# Nanobody edits against a Sporomusaceae Se/S carrier-like protein

The target is the putative Se/S carrier protein-like domain-containing protein from Sporomusaceae.

Target sequence: MTAGVKSSGTEHYDWLISFASVHQAIKAEKILVQAGIKVTAMPTPREIDISCGQCLLIAAGDEAAAFKLFAAGQVRWAKLYRRTLAQGPGGPVKIYERVSENTQL

Starting nanobody, numbered sequentially along the chain: DVQLVESGGGLVQAGGSLRLSCAASGFTMKTPLEYWGRQAPGKGREWVSGIIVRLGIPAYASSVKGRFTISRDNAKNTLYLQMNNLKPEDTALYYCARLVPDGGWYEYWGQGTQVTVSS

Modelled complex:
Amino acid sequence: MTAGVKSSGTEHYDWLISFASVHQAIKAEKILVQAGIKVTAMPTPREIDISCGQCLLIAAGDEAAAFKLFAAGQVRWAKLYRRTLAQGPGGPVKIYERVSENTQL
Amino acid sequence: DVQLVESGGGLVQAGGSLRLSCAASGFTMKTPLEYWGRQAPGKGREWVSGIIVRLGIPAYASSVKGRFTISRDNAKNTLYLQMNNLKPEDTALYYCARLVPDGGWYEYWGQGTQVTVSS
Repeated sequence: MTAGVKSSGTEHYDWLISFASVHQAIKAEKILVQAGIKVTAMPTPREIDISCGQCLLIAAGDEAAAFKLFAAGQVRWAKLYRRTLAQGPGGPVKIYERVSENTQL
Repeated sequence: DVQLVESGGGLVQAGGSLRLSCAASGFTMKTPLEYWGRQAPGKGREWVSGIIVRLGIPAYASSVKGRFTISRDNAKNTLYLQMNNLKPEDTALYYCARLVPDGGWYEYWGQGTQVTVSS
């Protein structure tokens, strides 16, 4: 029986994606679901304070496929965050690190 | 065994048209994204046009928008690229590709078909 979290140099994470609008988030979710990518729609986390009211979560390893699908579907995504579990004063908390931003020109 | 086979390339004068075909066989899994890419001599691979299969939504690189049309025949499992108003800069090896889930995400490519546009 193992108590606590052990890491062998690999952190557990997933991806949170924000969008230019709620309409774009809905479009993105539809595209991902139809491609067979597991996706969770969720309200914008308080930690991020983003104007978009809906974000999407996808598993690590699905991001390359997801963004190819977004390009093909002309989805206007906004920001990509790595979401990890970290230690806080009251136990585990989720930390969001922005790793990319869509700068369309 | 999975296979993608492009055809329909050739030599054409500027302003002309060609229609490329990509026949797929051996794919038993879903292929959510199918697309055309091209590679000109001395350049990297360039994405040209793609289609989200279940939605039927096409997309195009800006350099070909308005001139190229992607389509798919589901019954024949064949992807097409209609290329109109061809320009010398369209000269390249054109290949089709599929994004496929198989314990991860993999891309399969055909061998390609040469398109040469003379001025």

All structures and binding outcomes here come from computed models of the complex, and none is measured.

1. Does the E107D mutant outperform the starting design, our first reference, at binding? Prediction: Yes, it outperforms. In the binder's CDR3 loop, glutamate and aspartate both form a salt bridge with target K68. Aspartate is one methylene shorter and may hold the same charge pair with less flexibility. E107D joins the reference.

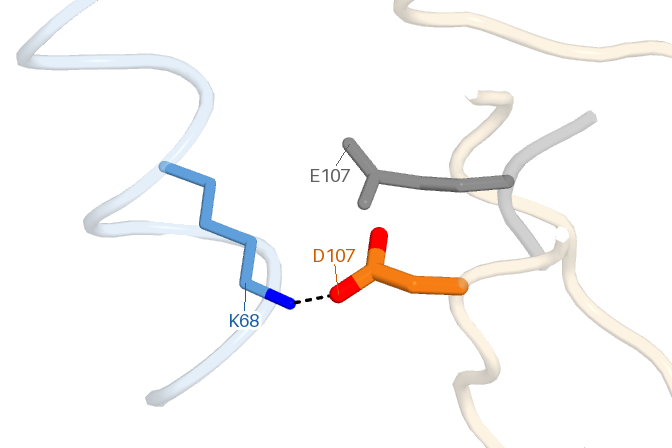
E107D beside target K68, with the old side chain gray, the new one orange and target residues blue. These views use one predicted model apiece and draw its polar contacts as dashes; only those that persist from model to model count as bonds in the text.

2. Would A59Y compromise the binder's hold on the target? Prediction: Yes, probably severely. A59 in CDR2 rests against target A72, whereas the tyrosine mutant has no reliable placement. The contacts do not explain why the ring fares poorly in this sequence.

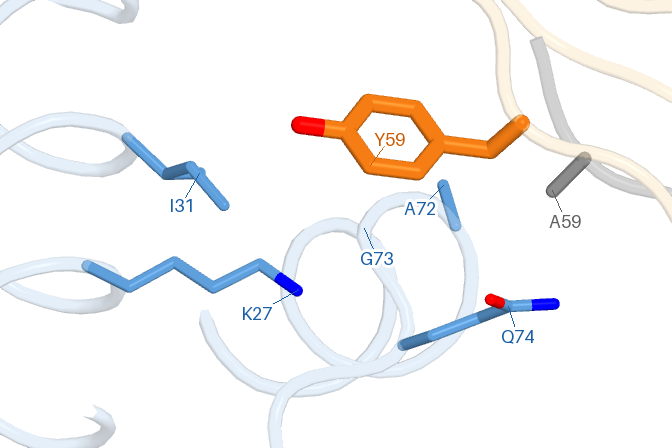
A59Y with target I31, A72 and Q74.

3. Is binding impaired by W105V? Prediction: Yes, greatly. W105 in CDR3 lies against target I37 and A65 and hydrogen-bonds to target D62. With valine, the modelled complex is uncertain. Valine is hydrophobic too, but probably cannot replace the broad indole ring and its hydrogen-bond donor.

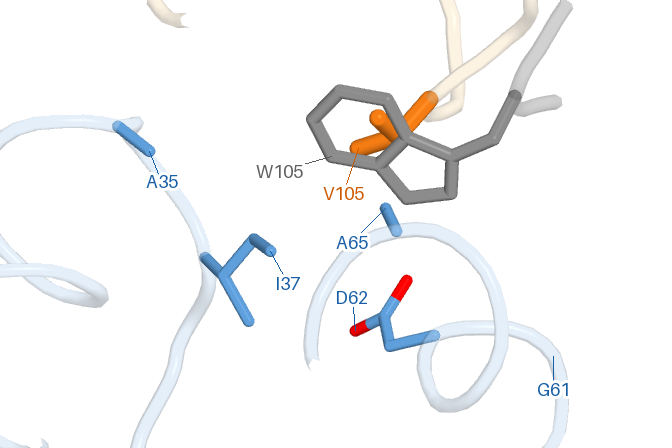
W105V with target I37, D62 and A65.

4. What happens to binding when the binder carries L55H? Prediction: It probably deteriorates sharply. L55 in CDR2 meets I31 and Q34 on a target helix, and the mutant finds no dependable fit. A flat, polar imidazole may suit the target's isoleucine less well than leucine does.

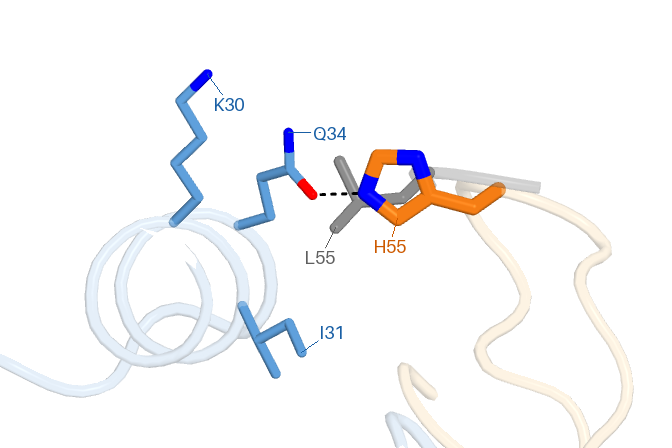
L55H with target K30, I31 and Q34.

5. If the reference acquires G104P, which way does binding move? Prediction: Steeply downward, most likely. G104 in CDR3 has no lasting contact with the target, yet proline leaves the binder's position in doubt. The loop may need a backbone shape that glycine readily allows.

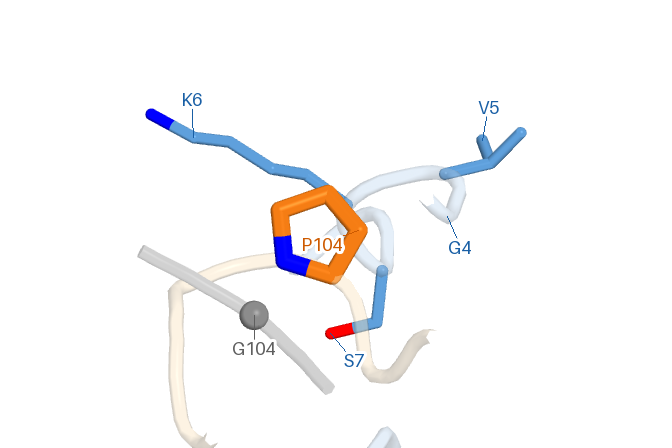
G104P overlaid on the reference pose, with target G4, V5, K6 and S7.

6. Does the P32Y mutant outperform the reference at binding? Prediction: No, it underperforms by a wide margin. P32 in CDR1 sits against target A35, and no trustworthy arrangement emerges with tyrosine. Proline's compact ring may both fit this small nonpolar spot and brace the loop.

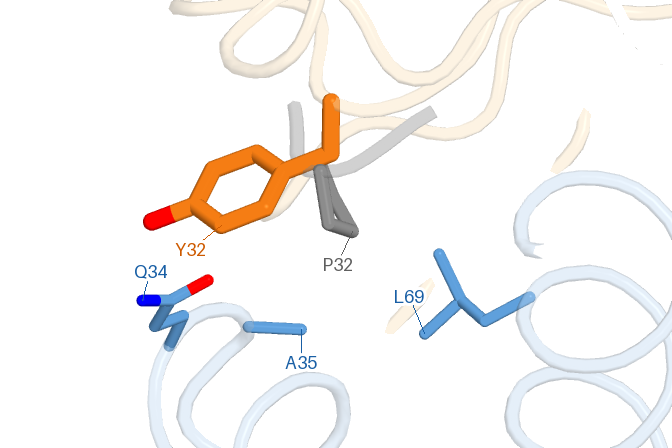
P32Y with target Q34, A35 and L69.

7. Would A59V loosen the binder's hold on the target? Prediction: Yes, probably by a lot. The binder's alanine touches target A72, while the valine mutant cannot be placed with confidence. Branching right beside the backbone may be awkward here, despite the added hydrophobic surface.

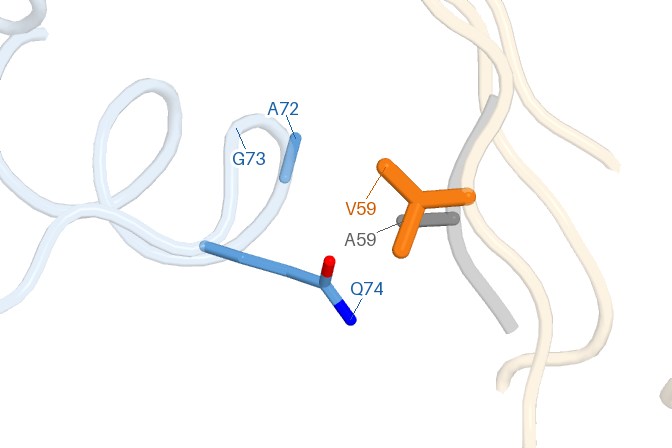
A59V with target A72, G73 and Q74.

8. Is binding impaired by G104Y? Prediction: Yes, severely. The glycine has no steady target partner to lose, and the mutant has no clear binding mode. Since an aromatic side chain fares poorly just as proline does, CDR3 may depend on glycine's small size or backbone freedom.

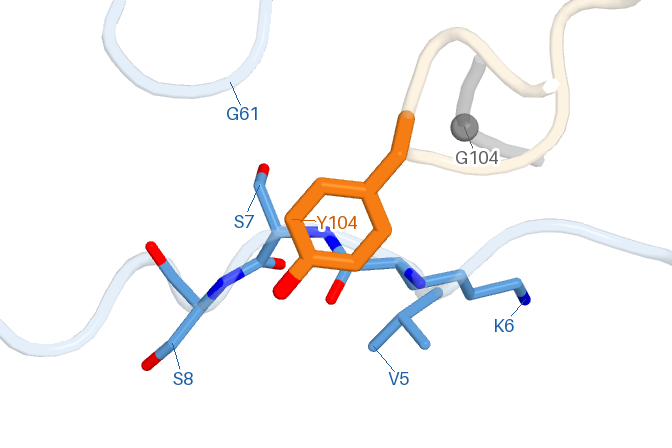
G104Y overlaid on the reference pose, with target K6, S7 and G61.

9. What happens to binding when the binder carries G103A? Prediction: It probably deteriorates. G103 in CDR3 also lacks a persistent target contact, and alanine makes the placement uncertain. Contacts offer no explanation, though even a methyl group can restrict a loop's turn.

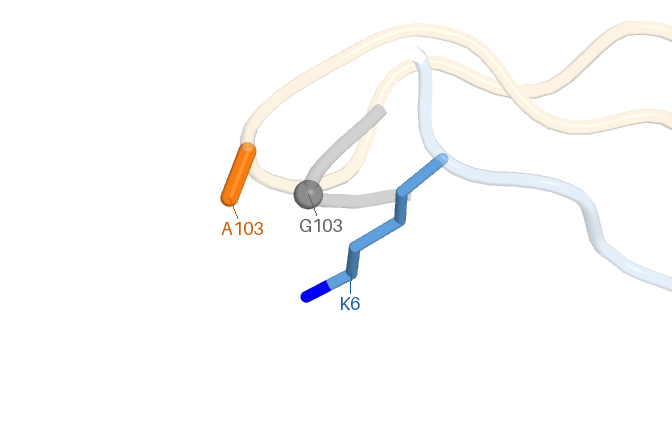
G103A with target K6.

10. If the reference acquires G104D, which way does binding move? Prediction: Downward, most likely. Aspartate gives no dependable complex, although the loss is smaller than with proline or tyrosine. Three unlike replacements all trail a glycine that makes no steady contact, which suggests a role in loop shape.

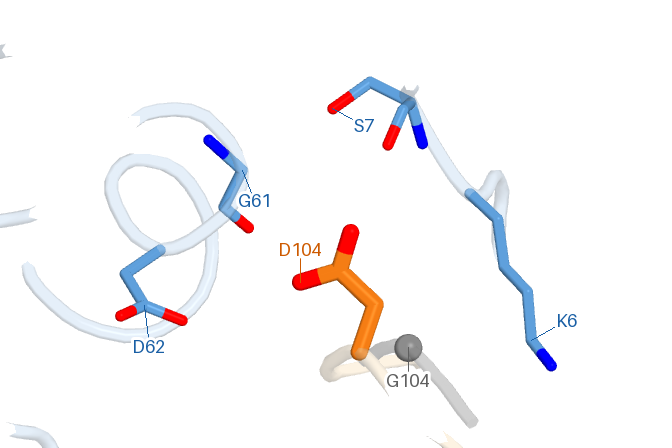
G104D with target K6, S7, G61 and D62.

11. Does the P101R mutant outperform the reference at binding? Prediction: Yes, it does. P101 in CDR3 makes no consistent target contact, whereas arginine forms a salt bridge with target D62. Its long, positively charged side chain reaches a carboxylate that binder W105 also engages, which plausibly explains the gain. The reference now carries E107D and P101R.

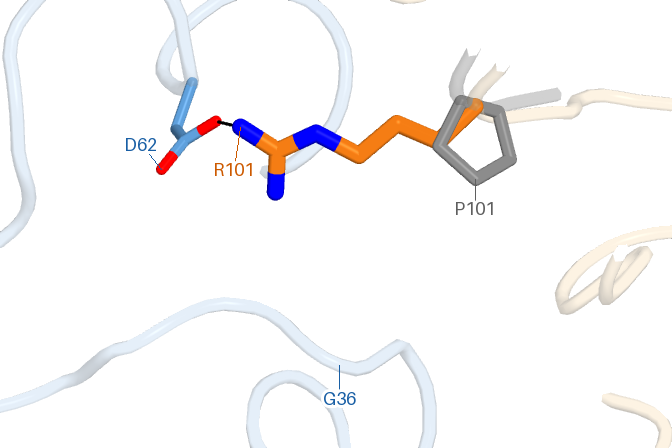
P101R with target G36 and D62.

12. Would P32G compromise the binder's hold on the target? Prediction: Yes, probably severely. The edit removes the CDR1 ring that meets target A35, and the binder's position becomes unclear. Glycine offers no side chain for packing and loosens the backbone, and either change could matter.

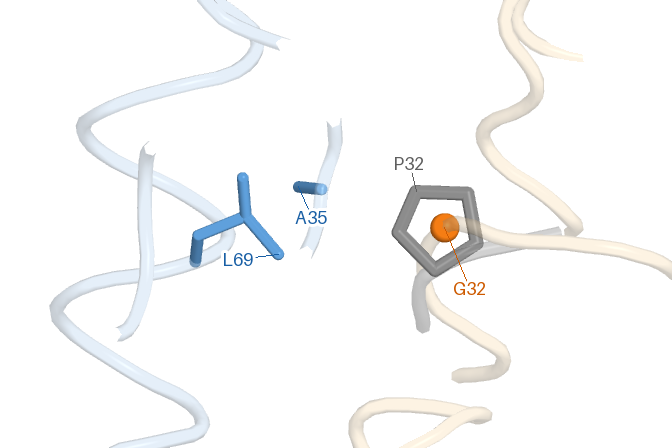
P32G with target A35 and L69.

13. Is binding impaired by L33V? Prediction: Yes, greatly. L33 in CDR1 leans on target K68, whose long hydrocarbon stem can serve as a nonpolar surface. The mutant has no reliable fit, perhaps because valine is too short to span the same gap.

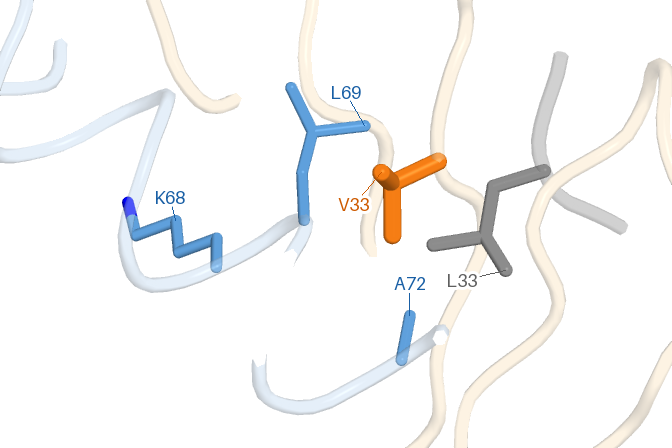
L33V with target K68, L69 and A72.

14. What happens to binding when the binder carries W105Y? Prediction: It probably falls sharply. Tryptophan covers target I37 and A65 while donating a hydrogen bond to target D62, and tyrosine yields no convincing complex. Tyrosine is also an aromatic donor, so the indole's particular size and geometry seem to count.

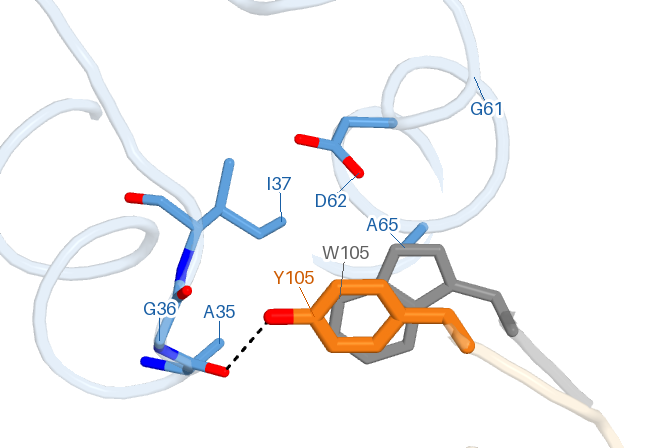
W105Y with target I37, D62 and A65.

15. If the reference, now carrying R101, acquires P32Y, which way does binding move? Prediction: Far downward, most likely. Proline's contact with target A35 again gives way to an uncertain placement. With both tyrosine and glycine faring poorly, the likely requirement is proline's own shape and rigidity.

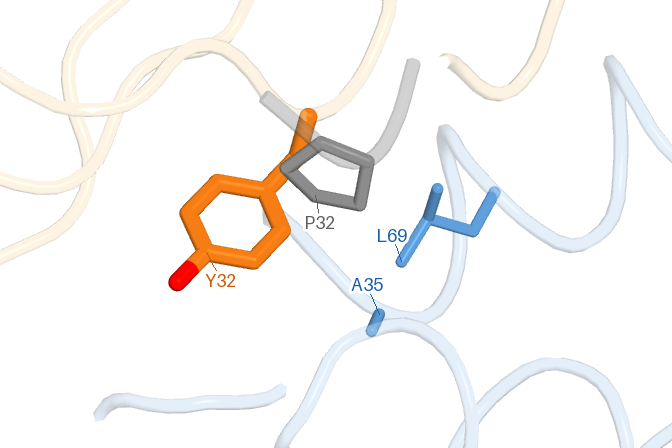
P32Y with target A35 and L69.

16. Does the R101G mutant outperform the reference at binding? Prediction: No, it falls far short. Glycine removes the CDR3 salt bridge with target D62, and no clear binding mode remains. The lost charge pair is a likely cause, and extra loop flexibility may add to it.

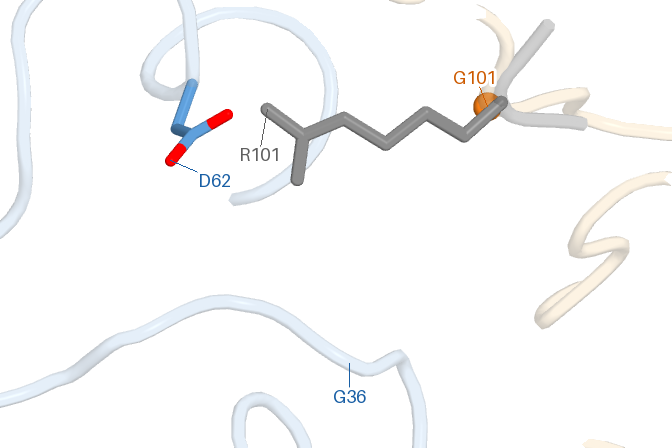
R101G overlaid on the reference pose, with target G36 and D62.

17. Would A59Y compromise the current reference's hold on the target? Prediction: Unlikely; the hold probably tightens. Y59 keeps alanine's contact with target A72, and binder framework residue W47 now settles against target A71 and A72, which may explain the gain. This mutant differs from mutant 2 only by P101R, so an anchored CDR3 perhaps lets the interface make use of the larger ring. A59Y joins the reference.

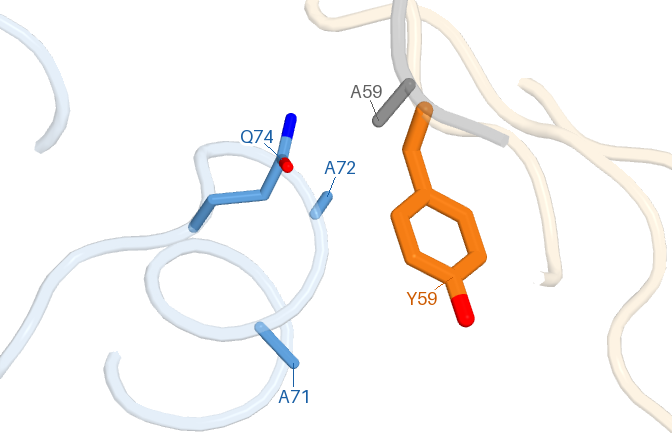
A59Y with target A71, A72 and Q74.

18. Is binding impaired by R101Q? Prediction: Yes, greatly. In the reference, R101 pairs with target D62 and hydrogen-bonds to the backbone of target G36. Glutamine maintains neither contact. It is polar but shorter and neutral, so arginine's reach and charge both seem useful. The reference keeps R101.

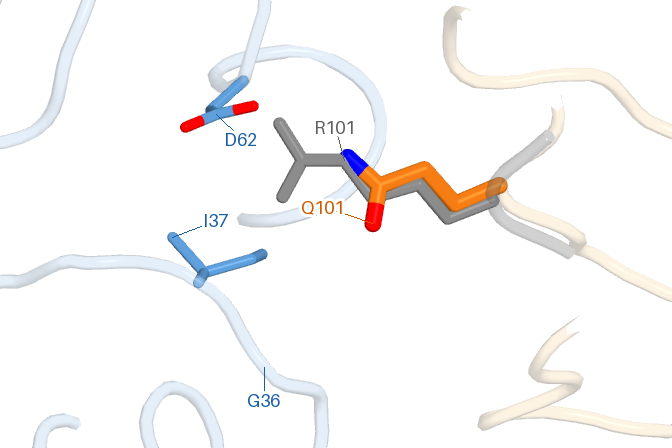
R101Q with target G36, I37 and D62.

The best design overall is mutant 17, which carries A59Y, P101R and E107D. Its predicted binding is far better than the starting design's, and its interface is modelled with moderate confidence.

Final sequence: DVQLVESGGGLVQAGGSLRLSCAASGFTMKTPLEYWGRQAPGKGREWVSGIIVRLGIPYYASSVKGRFTISRDNAKNTLYLQMNNLKPEDTALYYCARLVRDGGWYDYWGQGTQVTVSS

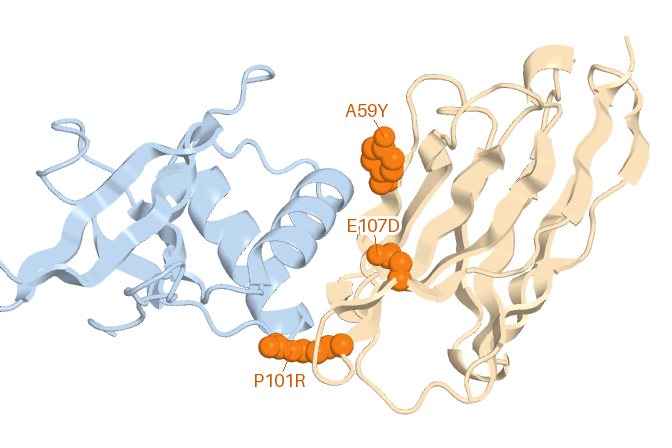
The final complex, with the target pale blue, the binder pale orange and the side chains from A59Y, P101R and E107D as orange spheres.

Against this target, the predictions favor a binder that covers a largely nonpolar helical surface and pairs with the charges of target D62 and K68. In CDR3, that means arginine at 101 for target D62 and the G36 backbone, aspartate at 107 for target K68, and tryptophan at 105 for target I37, A65 and D62. In CDR1, they favor proline at 32 against target A35 and leucine at 33 against target K68 and A72. In CDR2, they favor leucine at 55 against target K30, I31 and Q34, and tyrosine at 59 against target A72 once R101 is present. Binder W47, I52, R54, I57 and L99 complete the modelled packing, although no edit tests them.

The predictions argue against replacing binder G103 or G104, even though neither steadily touches the target, and against giving up the proline at 32 or the charge at 101. They also disfavor histidine at 55 and valine at 59, the latter tried only without R101. Even the similar-looking swaps L33V and W105Y carry large predicted losses, so side-chain length and shape appear to matter as well as chemical class.